# Substitutions in an antibody Fv against an insect ferroxidase

The binder covers a patch of strands and loops, bordered by a helix, on a ferroxidase from Neoptera. This surface mixes aromatic and aliphatic side chains with several basic ones. All structures and binding effects described here are computational predictions rather than measurements.

Target: MKYRLELLRDQLFVASLSRKLSICTGPLYVPAEGIEPVVFEKICSETLESLFEYFEELIDQSPQLKGADITFSDGVLTVALGSNYGTYVINRQTPNKQIWLSSPISGPKRYDLELKNGGYWVYKHDGVSLHNLLQNEISKIVDNVDFKSCAHSVV

Starting Fv: VH: EVQLQQSGAELVKPGSSVKISCKTSGDSLRFHEFNWVKQSHGKSLEWIGNIHSFLDETRYNQKFKGKATLTVDKSSSTAYIQLNSLTSEDSAVYYCARALYVFDENNYSAIGYWGQGTTLTVSS VL: DIVMTQSPASLSASVGDTVTITCRASEFIEDYLTWYQQKQGGSPQLLVYAASYLADAVPSRFSGSGSGTQFSLKINRLQPEDFGTYYCQHHYGNSSAFGGGTKLEIK

Modelled complex:
Amino acid sequence: MKYRLELLRDQLFVASLSRKLSICTGPLYVPAEGIEPVVFEKICSETLESLFEYFEELIDQSPQLKGADITFSDGVLTVALGSNYGTYVINRQTPNKQIWLSSPISGPKRYDLELKNGGYWVYKHDGVSLHNLLQNEISKIVDNVDFKSCAHSVV
Amino acid sequence: EVQLQQSGAELVKPGSSVKISCKTSGDSLRFHEFNWVKQSHGKSLEWIGNIHSFLDETRYNQKFKGKATLTVDKSSSTAYIQLNSLTSEDSAVYYCARALYVFDENNYSAIGYWGQGTTLTVSS
Amino acid sequence: DIVMTQSPASLSASVGDTVTITCRASEFIEDYLTWYQQKQGGSPQLLVYAASYLADAVPSRFSGSGSGTQFSLKINRLQPEDFGTYYCQHHYGNSSAFGGGTKLEIK
Repeated sequence: MKYRLELLRDQLFVASLSRKLSICTGPLYVPAEGIEPVVFEKICSETLESLFEYFEELIDQSPQLKGADITFSDGVLTVALGSNYGTYVINRQTPNKQIWLSSPISGPKRYDLELKNGGYWVYKHDGVSLHNLLQNEISKIVDNVDFKSCAHSVV
Repeated sequence: EVQLQQSGAELVKPGSSVKISCKTSGDSLRFHEFNWVKQSHGKSLEWIGNIHSFLDETRYNQKFKGKATLTVDKSSSTAYIQLNSLTSEDSAVYYCARALYVFDENNYSAIGYWGQGTTLTVSS
Repeated sequence: DIVMTQSPASLSASVGDTVTITCRASEFIEDYLTWYQQKQGGSPQLLVYAASYLADAVPSRFSGSGSGTQFSLKINRLQPEDFGTYYCQHHYGNSSAFGGGTKLEIK
């Protein structure tokens, strides 16, 4: 994961250049129905990396999760909690501009990006955010869980 | 493999209550989402509600609020439906069923495992 | 509440026929539609999920299609074991509902 943090520093340099472009009055293409792919990719990547780091912390600190395994590669976060609790998969779905959750507890959900408040992920059918769902489910397994500490977690 | 075994048929009088059980086995998961479905003779299936044994969450079809109460015993992997103030309109086959979560490229949920059904007859 | 309208209510067909059963949702449900088969005296069994994917051990002569509000179940080369009642169900949001069913009878 440290390798990805170094790539993010390079992206911050590009972002600094982009601030001056916000003043330009040339043709602006903004899709009528959608979020720009660059915005989706940035927020999605930040979300998954933040979740990966937080789950690593939880696994390291929590005796209830002894023997758990976590991997993160190519936009797929896998959190194996053992045979009693099952495996969470949280992954980028670029064609749909979504994050998909496979919860062994509550089943599958497909999250849309809401740009308010710097971006968060919501399941439009019940209005519950990705991080609020994880808060509810993981807190029944592990003590002292706070997914609001993750990037893009605040509604 | 995954099995759901329901309690036996019930013959009861109007105004009484009944409790139907559903025990699941055949996998190692500690928790299950149980669904209850009513089928009156010669009629379609009606979703009553579901209960999640780990999340302590219960959802009801509005039509069945006050009629049905769903509970679960986590230690025995057994779900229950209690039906109150019974009338002849409650006579039906009651199915319990478990959610099947498919995490392939489609990421979906369906009712994949069904019990054998429990016949309830409410008769004067 | 999302209402599922299933048609036809009954259908007579011969072994070897191809039949199509339809299901319409009163609201957009994406692909959150499931088909079940119930044979006489038995429990419902999962047939098609996510509108178009066959459950395990379901013969390839079954196919599901559709999205949004309009869905179909097609059965090619009907076999004797295919007769029974078919139900669609939505799982959209925090509620669920079944269609009225289609009874498929031998002609």

H: and L: mark the binder's heavy and light chains, each numbered sequentially; unprefixed residues are the target's. Each candidate is made from and compared with the incumbent, the best design so far.

## H:F54N and L:E30Q

H:F54 rests against Y85, I105 and K140, while L:E30 forms a salt bridge with K124. With both replaced, the candidate is far less likely to bind, by the model. No reliable pose emerges. Losing an aromatic surface, a charge pair or both could be responsible.

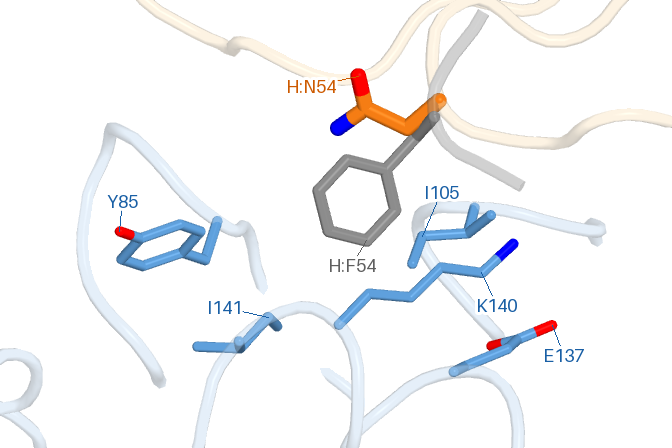
H:F54N near Y85, I105 and K140, with the old side chain gray, the new one orange and target residues blue. Here and below, any dashes link polar atoms that lie close in one sampled model; the text counts only contacts that most of the models share.

## H:L55Y

H:L55 lies against I105 and K140. Tyrosine leaves predicted affinity about the same, and the incumbent stays. The pose shifts and the new residue touches and hydrogen-bonds to E137 instead, apparently an even trade.

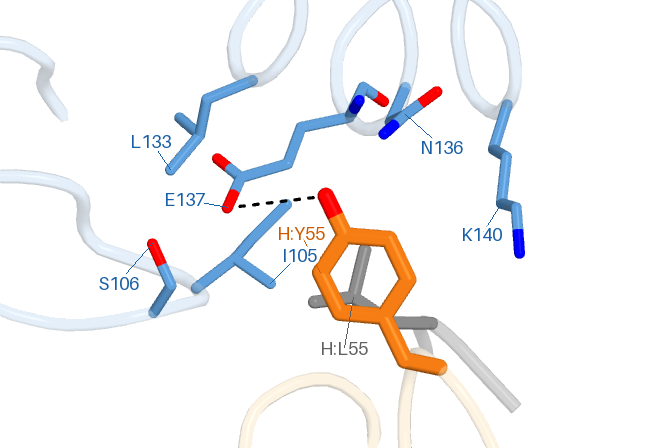
H:L55Y beside I105, E137 and K140.

## H:N106S and L:H91D

H:N106 hydrogen-bonds to R110 through its backbone; L:H91 has no steady contact. Predicted affinity is higher, making this candidate the incumbent. The pose shifts, but serine keeps the backbone bond and aspartate finds no stable partner, so these contacts do not explain the gain.

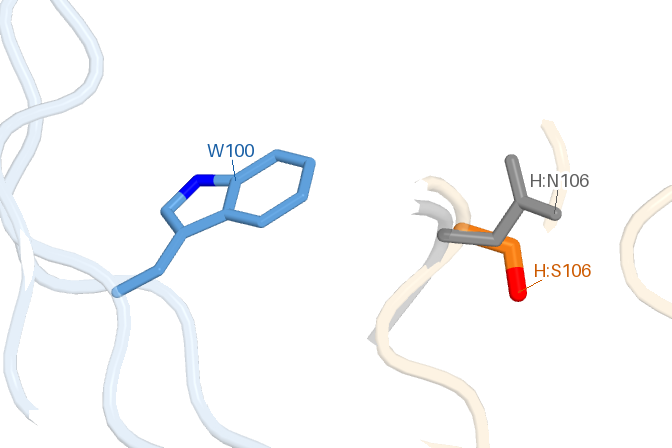
H:N106S near W100.

## H:F103Y, L:Y32F and L:N94G

H:F103 covers S102, G107 and P108, L:Y32 touches R110, and L:N94 hydrogen-bonds to the H125 backbone. The candidate is more likely to bind, by the model, and all three substitutions are carried forward. In a shifted pose, H:Y103 keeps the same partners, L:F32 meets Y123 and H125, and L:G94 bonds to H125 backbone to backbone. A closer light-chain fit is plausible, though no substitution can be credited alone.

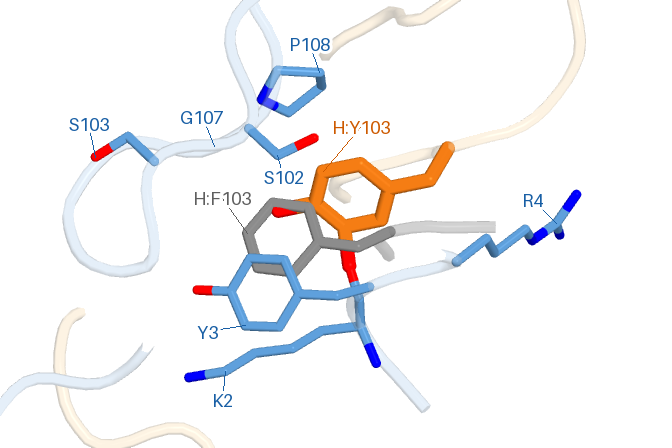
H:F103Y beside S102, G107 and P108.

## H:S109Y and L:D91R

H:S109 touches P108, and L:D91 now rests against H125 and hydrogen-bonds to it. Predicted affinity is much lower for this pair. Tyrosine spreads across S106, G107 and P108, but arginine loses H125 and the pose moves. Added bulk, or a positive charge near a basic patch, may displace the binder.

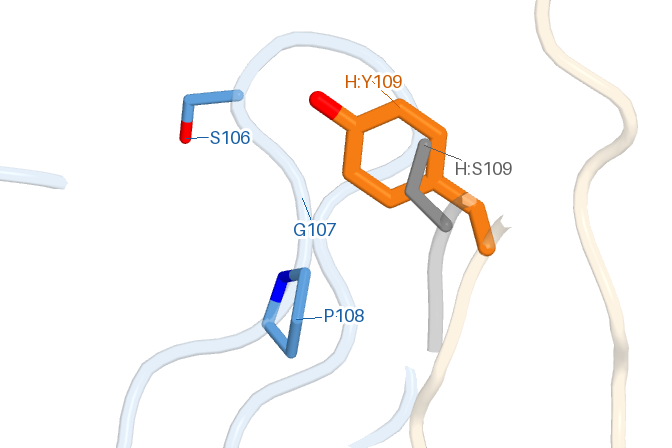
H:S109Y beside S106, G107 and P108.

## H:N107F

H:N107 touches W100, P108 and R110 and hydrogen-bonds to the K109 backbone. Phenylalanine gives higher predicted affinity and enters the incumbent. Its ring lies against W100, L101, S102, P108, K109 and R110. Covering the tryptophan, proline and nonpolar stretches of nearby residues probably outweighs the lost hydrogen bond.

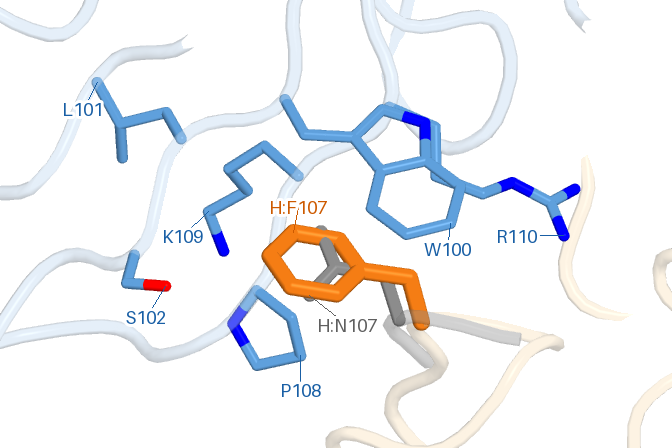
H:N107F among W100, L101, S102, P108, K109 and R110.

## L:D91N

L:D91 touches H125 and bonds to it through its own backbone. Predicted affinity is essentially unchanged, so aspartate stays. The similarly sized asparagine preserves both interactions, suggesting that negative charge is dispensable here.

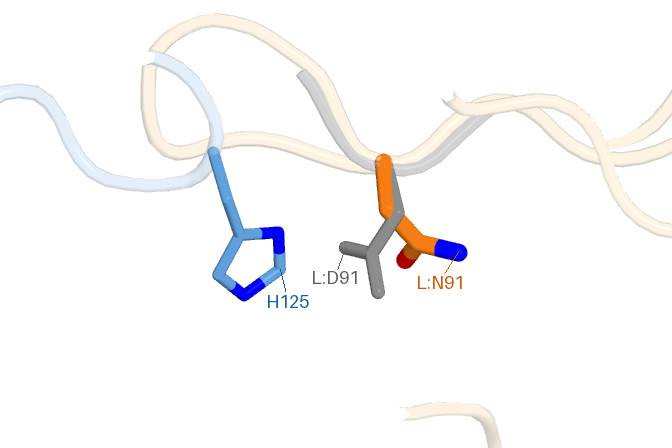
L:D91N beside H125.

## H:E105D

H:E105 only grazes W100. The shorter acid is about as likely to bind, by the model, and is not adopted. It too just brushes W100, as befits a peripheral position.

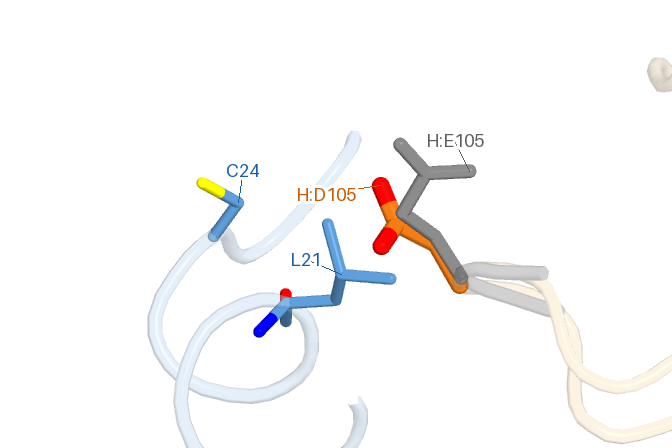
H:E105D near L21 and C24.

## H:R30K and H:S106R

H:R30 touches N84 and hydrogen-bonds to the backbones of S83 and N84; H:S106 bonds to R110 through its backbone. Together the substitutions lower predicted affinity. Lysine retains only the N84 bond, while H:R106 keeps the backbone link. The loss may reflect lysine's narrower hydrogen-bonding reach or a new positive charge near R110.

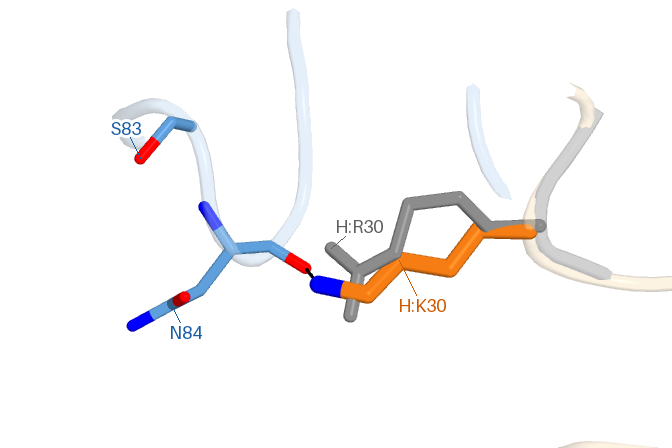
H:R30K beside S83 and N84.

## H:Y103T, H:F107V and L:G93A

H:Y103 touches P108, H:F107 fills the site beside W100, and L:G93 bonds to the backbones of K124 and H125. By the model, this candidate is much less likely to bind. In the altered pose, threonine only skims the target, valine reaches just S102 and P108, and alanine touches H125 without those bonds. Lost aromatic coverage and lost backbone pairing may both contribute.

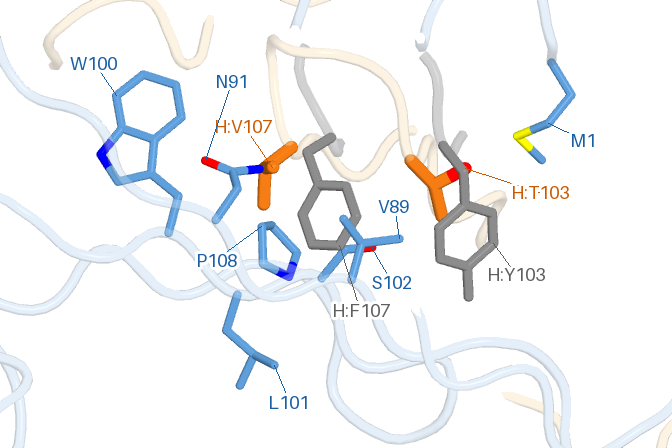
H:F107V and H:Y103T near W100, S102 and P108.

## H:R30I, H:H52Y and H:F107K

H:R30 bonds to S83 and N84, H:H52 touches I105 and bonds to its backbone, and H:F107 lies against W100 and its neighbours. Predicted affinity falls sharply, and no pose can be trusted. Isoleucine cannot make side-chain hydrogen bonds, tyrosine may crowd I105, and lysine would bring positive charge near R110; their effects cannot be separated.

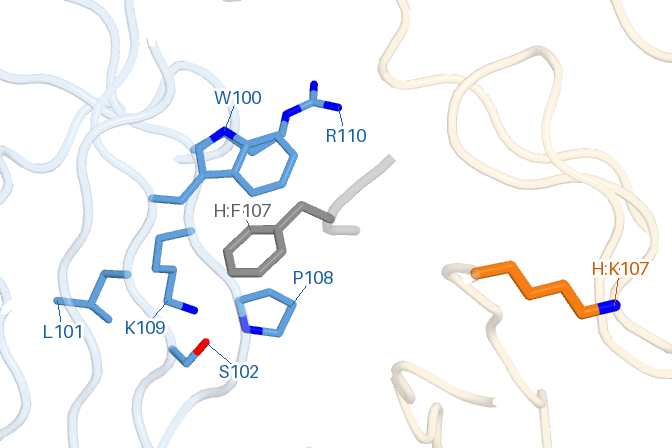
H:F107K near W100, P108, K109 and R110, laid onto the incumbent's pose.

## H:Y103W and L:F32Y

H:Y103 rests on P108, and L:F32 on R110, Y123, K124 and H125. Predicted affinity holds roughly level, leaving the incumbent in place. Tryptophan also reaches K2, Y3, S102 and G107, and tyrosine adds a hydrogen bond to R110. Both sites seem to accept another aromatic ring, with no net benefit from the extra contacts.

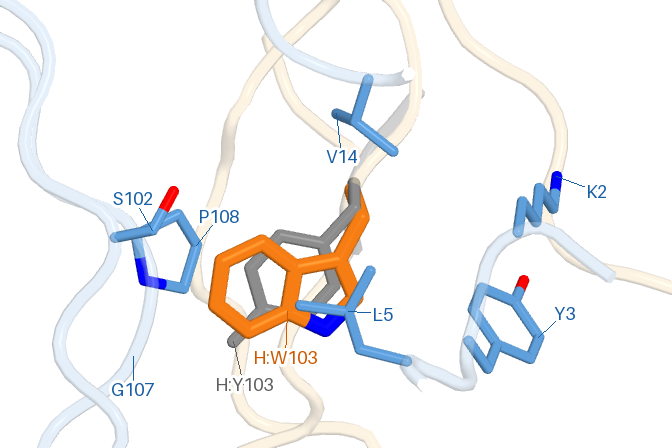
H:Y103W near K2, Y3, S102, G107 and P108.

## L:D31P and L:D91Y

L:D31 forms a salt bridge with R110, and L:D91 engages H125. The resulting candidate is less likely to bind, by the model. Neither new residue holds a steady contact, the pose shifts, and L:F32 leaves R110. Proline removes the charge pair, and tyrosine may be too large for position L:91.

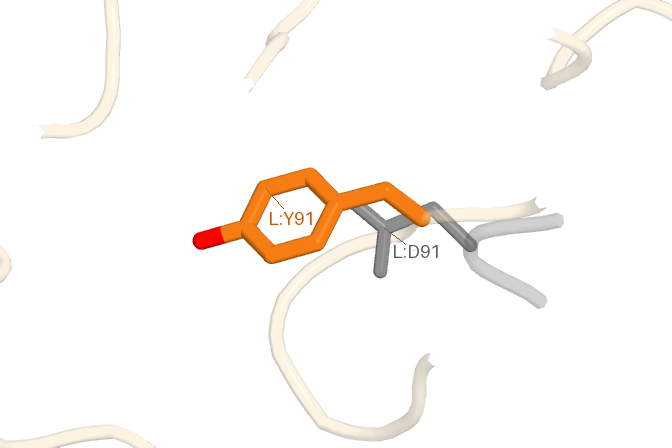
L:D91Y, with no target residue close enough to be drawn.

## H:Y108E and L:D31Y

H:Y108 lightly touches P108 and R110, while L:D31 pairs with R110. Predicted affinity is lower. Glutamate meets P27 and R110 and hydrogen-bonds to Y123; tyrosine meets P27 and Y29 and hydrogen-bonds to R110. These gains apparently fail to repay the loss of both light-chain salt bridges and the H:S106 backbone bond.

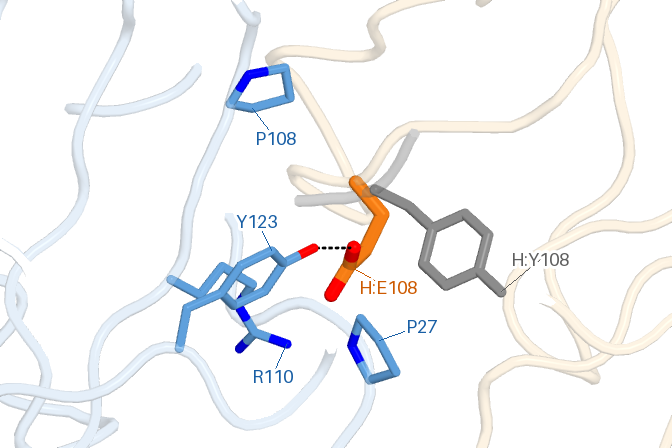
H:Y108E among P27, P108, R110 and Y123.

## H:Y101N, H:V102F and L:E30Y

H:Y101 covers S106, G107 and P108, H:V102 grazes P108, and L:E30 pairs with K124 while sitting near the like-charged D112. A large drop in predicted affinity follows. Asparagine makes no steady contact, phenylalanine reaches F13, G107 and P108, and tyrosine touches K124 without a salt bridge. The pose shifts and H:Y103 and H:F107 both leave P108, suggesting that the aromatic cluster is disrupted.

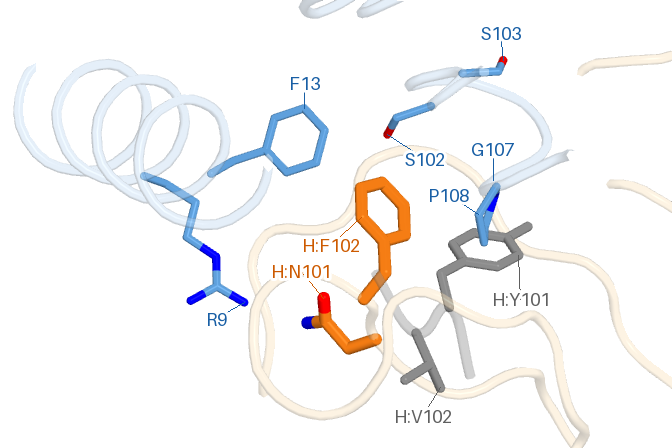
H:V102F and H:Y101N near F13, G107 and P108.

## H:A99N, H:S106N and L:Y92F

H:A99 has no steady contact, H:S106 bonds to R110, and L:Y92 touches K124. The model rates this candidate less likely to bind. The substituted positions keep the same contacts, so the cause is unclear, although the pose moves and L:G93 loses its bond to K124.

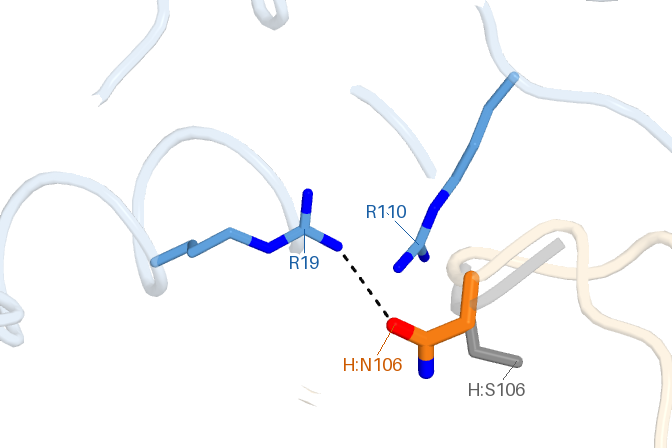
H:S106N near R19 and R110.

## H:S106D and L:G94S

H:S106 and L:G94 make backbone hydrogen bonds to R110 and H125, respectively. Replacing them lowers predicted affinity. Aspartate scarcely touches R110 despite its opposite charge, serine loses H125, and both L:E30 and L:G93 lose their bonds to K124. Glycine may permit a loop shape that serine disfavors, though the aspartate could also be responsible.

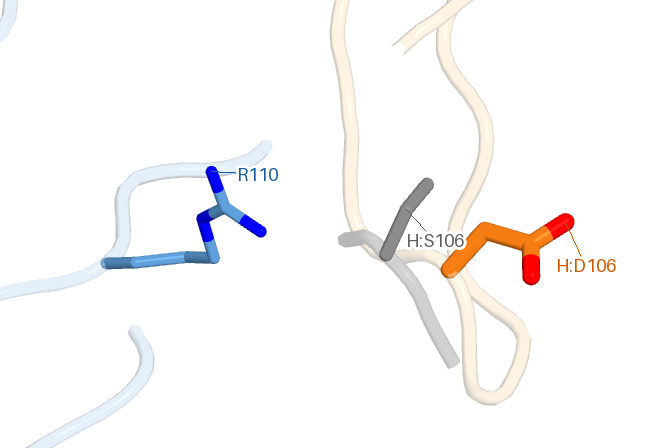
H:S106D beside R110.

## What the target asks of a binder

The best design carries H:F103Y, H:N106S, H:N107F, L:Y32F, L:H91D and L:N94G. Its interface is confidently modelled, and its predicted affinity is much higher than the starting Fv's.

Final Fv: VH: EVQLQQSGAELVKPGSSVKISCKTSGDSLRFHEFNWVKQSHGKSLEWIGNIHSFLDETRYNQKFKGKATLTVDKSSSTAYIQLNSLTSEDSAVYYCARALYVYDESFYSAIGYWGQGTTLTVSS VL: DIVMTQSPASLSASVGDTVTITCRASEFIEDFLTWYQQKQGGSPQLLVYAASYLADAVPSRFSGSGSGTQFSLKINRLQPEDFGTYYCQHDYGGSSAFGGGTKLEIK

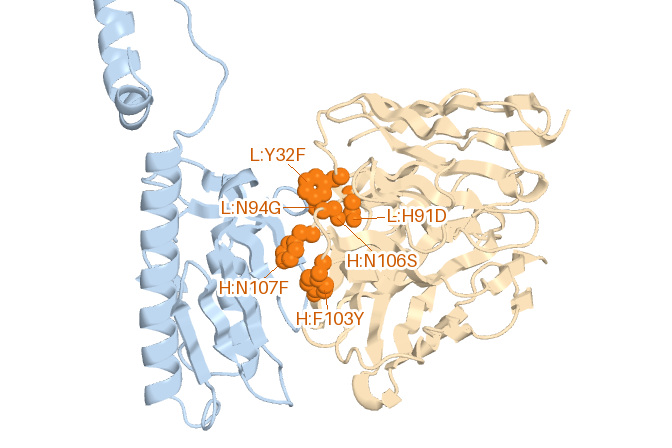
The final complex, with the target pale blue, the binder pale orange and side chains that differ from the start as orange spheres.

The predictions favor aromatic residues at H:101, H:103 and H:107 around P108, with phenylalanine at H:107, beside W100, the only gain traced to a single substitution. They also favor retaining H:H52 and H:F54 against I105, and H:R30 at the S83 and N84 backbone, although these were changed only in combination.

On the light chain, the preferred pattern is acids at L:30 and L:31 facing K124 and R110, an aromatic ring at L:32, aspartate or asparagine at L:91, and glycines at L:93 and L:94 pairing with the backbone around H125. Serine suits H:106, while H:55 and H:105 tolerate some variation.

The predictions argue against combinations that shrink the aromatic cluster, remove the salt bridges, put a bulky residue at L:91 or replace the glycines. New contacts at the rim do not appear to compensate for such losses.